# A minibinder for bacterial uridine phosphorylase

The target is bacterial uridine phosphorylase: MSGTGASAAVNEYEELFALGIESIVVFGTCGVLDSSIKDCAILLPTLAYRDEGTSFHYAQASQTIAVNVNTHTQMKQFFQTHAIAYRGAKVWTTDGFYRETRNKVERMKAAGYTCVDMECSALAALAQFRRKRIAQFFYLKSRQNTPISVADEQVGDECSHISSLFSFCFSRIFP

The starting binder is: MPPFPFELSESEALALAKALEKVFEDPKEAERKPYLIESGTFRLKGAYEKNGKVYAELEIDGEKVAVVVF

Computed backbone of the complex, before any changes:
């Protein structure tokens, strides 16, 4: 996991918003805490534990923050319409990557957190504060992927802009 | 917050997906040779790499969108 930390990511997104960006779709890989999720292609975050300082500059203090609040329904509909396996996920977002202890990892697993990253909770806080759309998801590199080729266009299906962006993201996961 | 307010045709979505795949495969090349694709409803304005992530900047029906991949 090559995280840049929550503060650097938020600063870059702030610059994108200043340029007039209204919506951001972000995806990549995460650390896995619960191996039972390894056969799902997509993790769709719904909640993030705020183990980083950046989100506290953007959202009211709380141990957790909801993720994908304004985009969750559209993302689920897209995955379901295209028969893409996905799982909702509780994400542990940390800026103390090199200071993770065995005891803390076990506590987070016991609390139901299935993956770990360095940015998710801060991006959720930023989206809430700036009232912008940030759609976040993770993918897991499995040993076997079922590709959906954009070159094999479905006849009769109507595209939406959000559906097209997710179709691109999916083709990257299942080449 | 409203839903995403734009649509692409299937051919536009294909063109966008192909362009973004090229950016993702070689982000340093994309930074050196900015890649611009225009269509009736969308424009891929360019892309760059920063801190191990690729940022692609789009304009779709007047709305500015970014895709971030890592």

Every structure and every effect on binding described here is computed rather than measured.

## Strand 4 and helix 1

Q: Would you keep the binder mutation K64R or drop it?

A: Either way; predicted binding hardly shifts. On strand 4, arginine repeats what lysine does, hydrogen-bonding to the backbone of target L19 and E22 and resting against G20 and I21. The starting design remains the parent sequence, on which the next step builds.

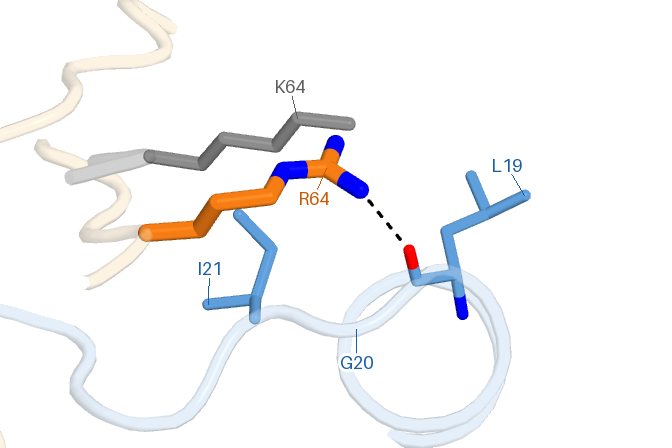
K64R beside target L19, G20 and I21, with the old side chain gray, the new one orange and target residues blue. These views use one predicted model apiece and draw its polar contacts as dashes; the discussion ignores those that don't recur across predictions.

Q: Does the E21L variant bind less well than the parent sequence?

A: No, it is predicted to bind better, and it becomes the parent sequence. Neither side chain at this helix 1 position steadily touches the target, so the benefit is probably indirect. The binder repositions, bringing its F4 against target V25 and A135, and its L8 against target F170.

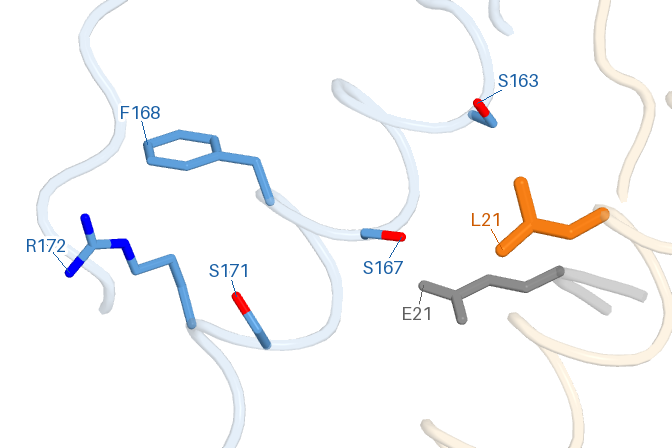
E21L with target S167, F168 and S171.

Q: What's the binding verdict on A66S with V68L?

A: Unfavorable: much weaker predicted binding, so both are dropped. In the parent sequence, these strand 4 residues pair backbone to backbone with target S23, V25 and F27, while their side chains meet target I21, Y13 and V26. The variant cannot be placed reliably. Added polarity or bulk may upset the pairing, but neither mutation can be singled out.

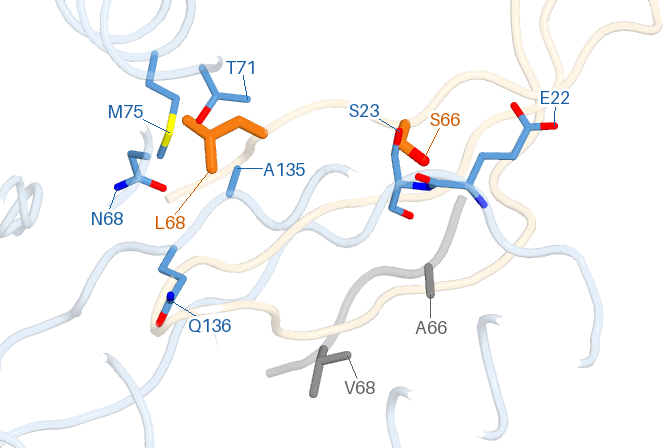
A66S and V68L laid onto the earlier pose, with target E22, S23 and A135.

Q: Would you expect A66H alone to loosen the binder's hold?

A: Yes, the modelled hold loosens greatly, so alanine stays. Histidine preserves the backbone bonds and reaches target L16 as well as I21, but binder V68 loses target V26. A bulky ring here may unseat the strand farther along.

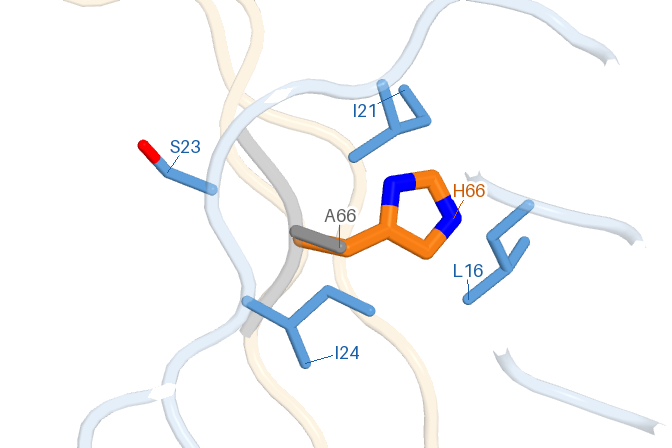
A66H among target L16, I21, S23 and I24.

Q: Which binds more tightly, the variant with A13S and F70H or the parent sequence?

A: The variant, by prediction, and both mutations carry forward. In helix 1, serine gives up alanine's contact with target F170. Just past strand 4, histidine keeps target F27 and G28, loses V26 and T29, and gains a backbone hydrogen bond to Y139. Binder V67 also settles against target F27. Either mutation could be responsible.

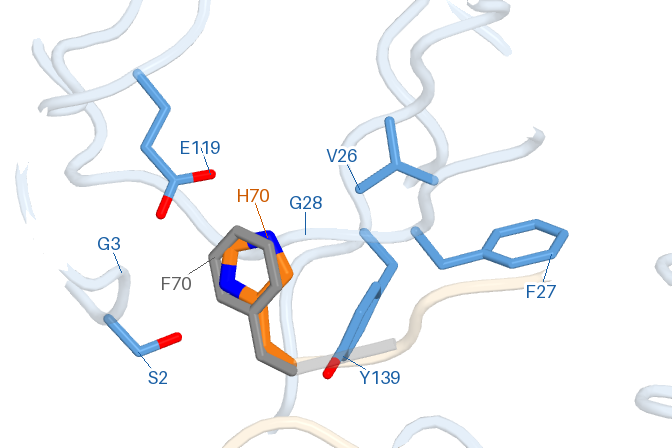
F70H with target F27, G28 and Y139, the old binder laid onto the new pose.

## Helix 1 and strand 3

Q: Do A17E, T41N and Y55F make the association less stable?

A: No, the computed association is more stable, and this becomes the parent sequence. Helix position 17 still leans on target F166, and loop position 41 still has no lasting contact. On strand 3, removing tyrosine's hydroxyl trades a hydrogen bond to target E12 for packing against it. The ring stays on target L16, which binder A66 now reaches too. Closer packing may explain the gain, though the mutations are not tested separately.

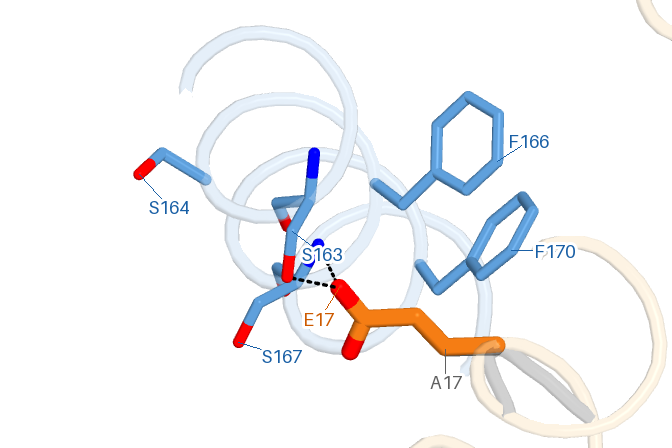
A17E with target F166, S167 and F170, the old binder laid onto the new pose.

Q: Would you keep L16A in the binder's helix 1?

A: Drop it; predicted binding suffers badly. Leucine rests against target F170, a contact the short alanine cannot maintain. That aromatic ring seems to need a hydrophobic partner with some reach.

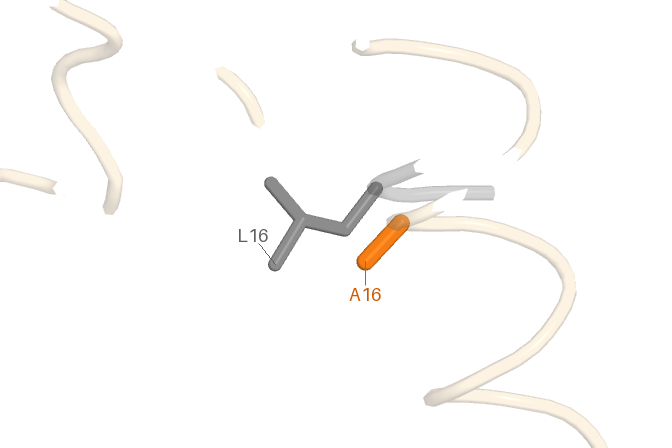
L16A, the old binder laid onto the new pose, with no target residue near enough to draw.

Q: Does the variant with P3H, S13V and E17T bind less well?

A: Yes, far less well in the model, and it is discarded. In the N-terminal loop, proline's backbone hydrogen bond to target R133 gives way to a glancing contact. In the helix, valine only brushes target F166, S167 and F170, while threonine retains F166. Binder V68 loses target V26, suggesting that the disturbance spreads to strand 4.

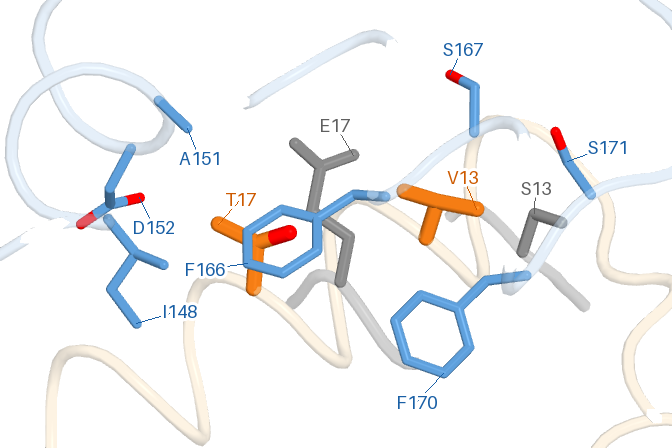
E17T and S13V with target F166, S167 and F170.

Q: What's the verdict on L16H in the binder?

A: Unfavorable: predicted binding is far weaker, so leucine stays. Histidine is larger than alanine but also fails to hold target F170. Together, the two substitutions suggest that this position needs leucine's hydrophobic character and shape as well as size.

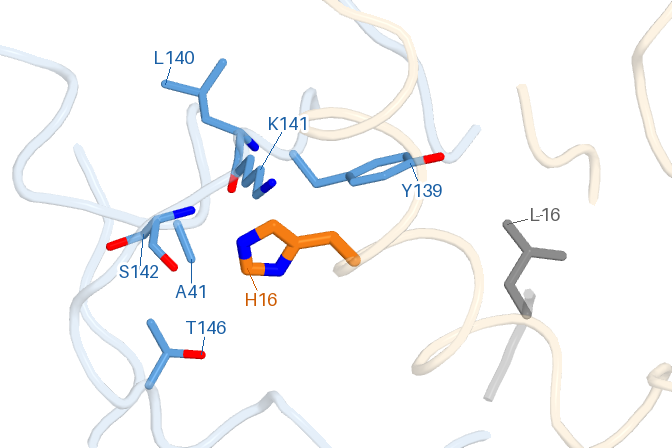
L16H with target Y139, L140 and K141, the old binder laid onto the new pose.

Q: Would you expect L20D, N51K and F55N to loosen the hold?

A: Yes, the predicted hold loosens sharply, and none is kept. Asparagine at 55 loses the ring's packing against target E12 and L16, and lysine at loop position 51 forfeits a hydrogen bond to target E12. Helix position 20 has no steady target contact either way, though replacing leucine with a charge could unsettle the binder's own fold.

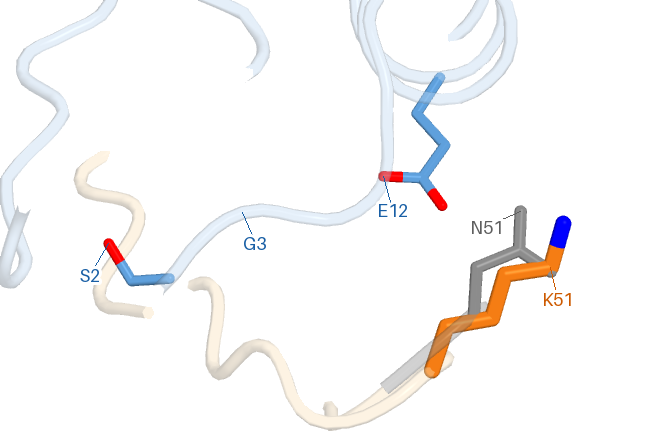
N51K with target S2, G3 and E12.

## The sheet and the N-terminal loop

Q: Compare the P3E, K53N and V69E variant with the parent sequence: which binds more tightly?

A: The parent sequence is predicted to, and it stays. On strand 4, glutamate at 69 keeps target F27 and adds a hydrogen bond to Y139 and a salt bridge to R172. However, position 53 on strand 3 loses its salt bridges to target E12 and E119, and position 3 trades its bond to target R133 for contact with Q74. The losses apparently outweigh the gains.

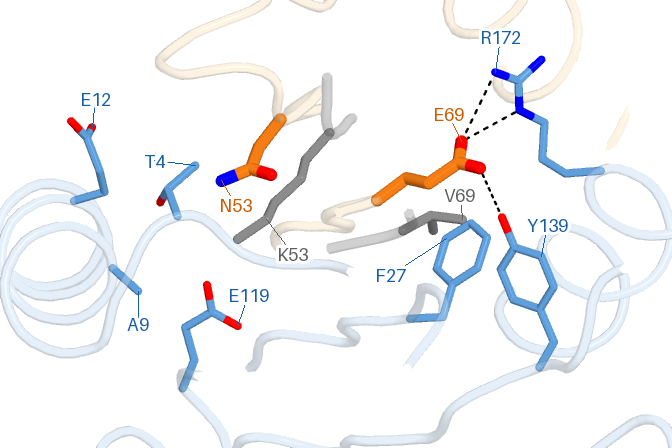
V69E and K53N with target E12, F27, E119, Y139 and R172.

Q: Do E17H and V69L make the association less stable?

A: Yes, much less stable as modelled, so both are dropped. Histidine leaves target F166 and only grazes I148, S163 and S167, while leucine meets target F27 as valine does. The lost helix contact is a plausible cause, but the extra bulk at 69 may also matter.

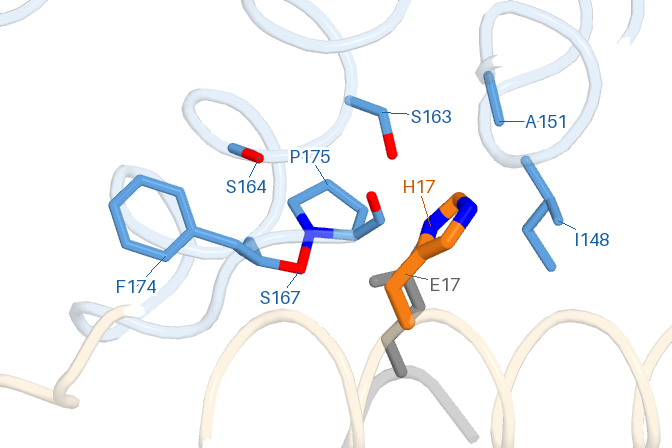
E17H with target I148, S163 and S167.

Q: Would you keep K53H with V69F?

A: Drop them; predicted binding falls steeply. Phenylalanine reaches target F166 and F170 as well as F27, but binder V68 loses target V26. Histidine, usually uncharged, replaces lysine's salt bridges with hydrogen bonds to target T4 and E12. Lost charge or a crowded strand could each outweigh the added aromatic contact.

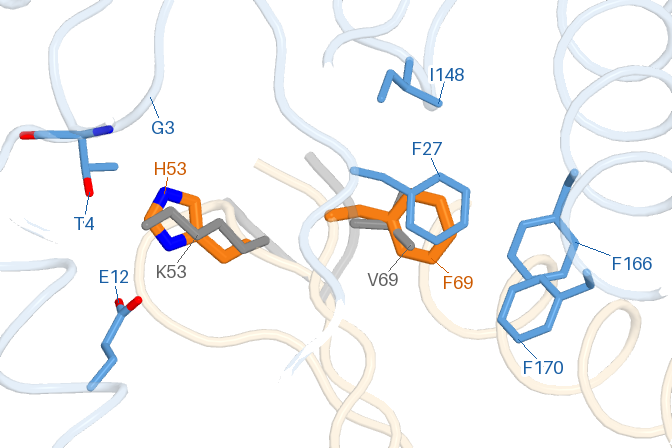
V69F and K53H with target T4, E12, F27, F166 and F170.

Q: Does the variant with P2W and F4H bind less well?

A: Yes, it is predicted to bind far less well and is set aside. In the N-terminal loop, binder F4 nestles against target V25, T71 and A135, whereas histidine merely skims Q74. Tryptophan reaches target V25 but abandons proline's contact with R133. This largely nonpolar patch probably suits phenylalanine better.

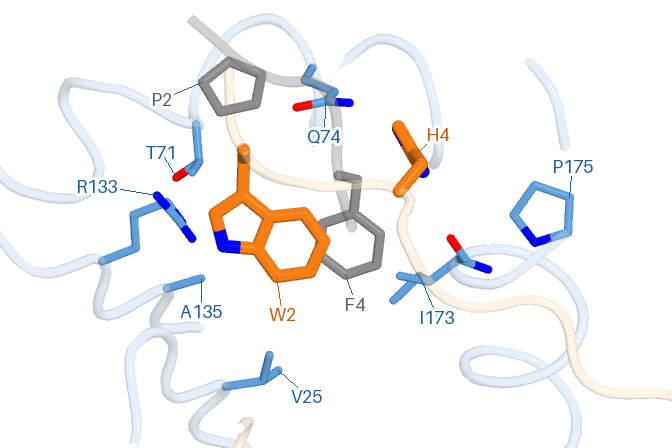
F4H and P2W with target V25, T71, R133 and A135, the old binder laid onto the new pose.

Q: What's the verdict on E25A, K50R and F55Y?

A: Unfavorable: computed binding is much weaker, and the parent sequence stands. Helix position 25 has no steady target contact, arginine on strand 2 preserves the salt bridge to target E15, and tyrosine regains its hydrogen bond to target E12. These contacts hardly explain so large a loss, although binder A66 and V68 also lose target L16 and V26, respectively.

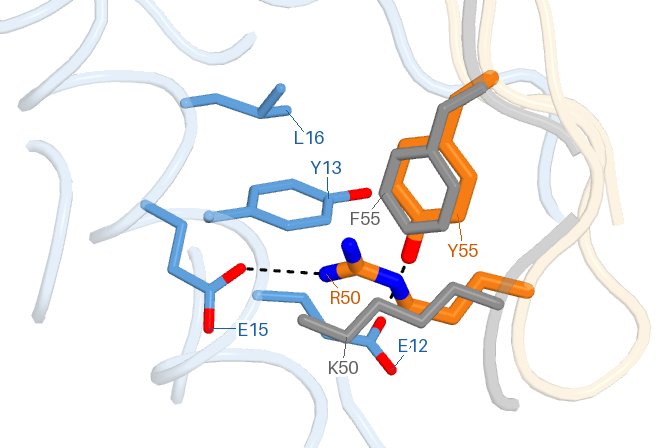
F55Y and K50R with target E12, Y13, E15 and L16.

Q: Would you expect M1R, E17A and F24E to loosen the hold?

A: Yes, the predicted hold loosens, and none is kept. Arginine gives up methionine's contact with target N70 and puts a positive charge near target R133, where repulsion is likely. Alanine scarcely reaches target F166. Helix position 24 makes no steady target contact before or after, so any effect there is probably indirect.

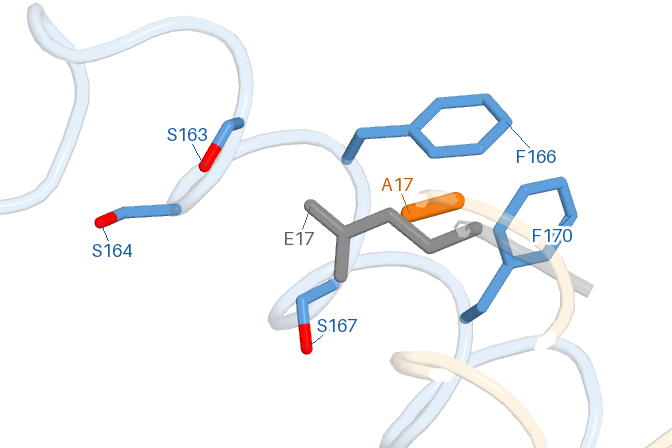
E17A with target F166, S167 and F170.

## The whole interface

The best design carries A13S, A17E, E21L, T41N, Y55F and F70H. Its interface is confidently modelled, and it is predicted to bind far better than the start.

Its sequence is: MPPFPFELSESESLALEKALLKVFEDPKEAERKPYLIESGNFRLKGAYEKNGKVFAELEIDGEKVAVVVH

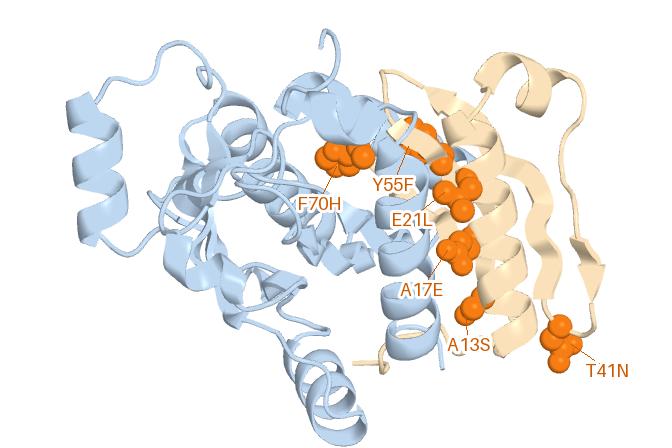
The final complex, with the target pale blue, the binder pale orange and side chains that differ from the start as orange spheres.

The predictions favor a binder whose strand 4 pairs with the target backbone from E22 to F27, with a small alanine at 66 and valines at 67 to 69. Around that strand, they favor hydrophobic side chains: binder L16 against target F170, binder F55 against target L16, and binder F4 against target V25 and A135. Leucine at binder position 21 helps without steady contact.

The favored design also sets binder K53 between target E12 and E119, binder E17 against target F166, and the backbones of binder P3 and H70 against target R133 and Y139, respectively. Of all these preferences, only those at 16, 21 and 66 rest on single mutations.

The predictions argue against bulk at 66 and a short or polar residue at 16. More tentatively, they argue against removing the charge at 53, making 4 or 55 more polar, or placing a positive charge beside target R133. They also caution against pulling binder V68 off target V26, a change that repeatedly accompanies large losses in predicted binding.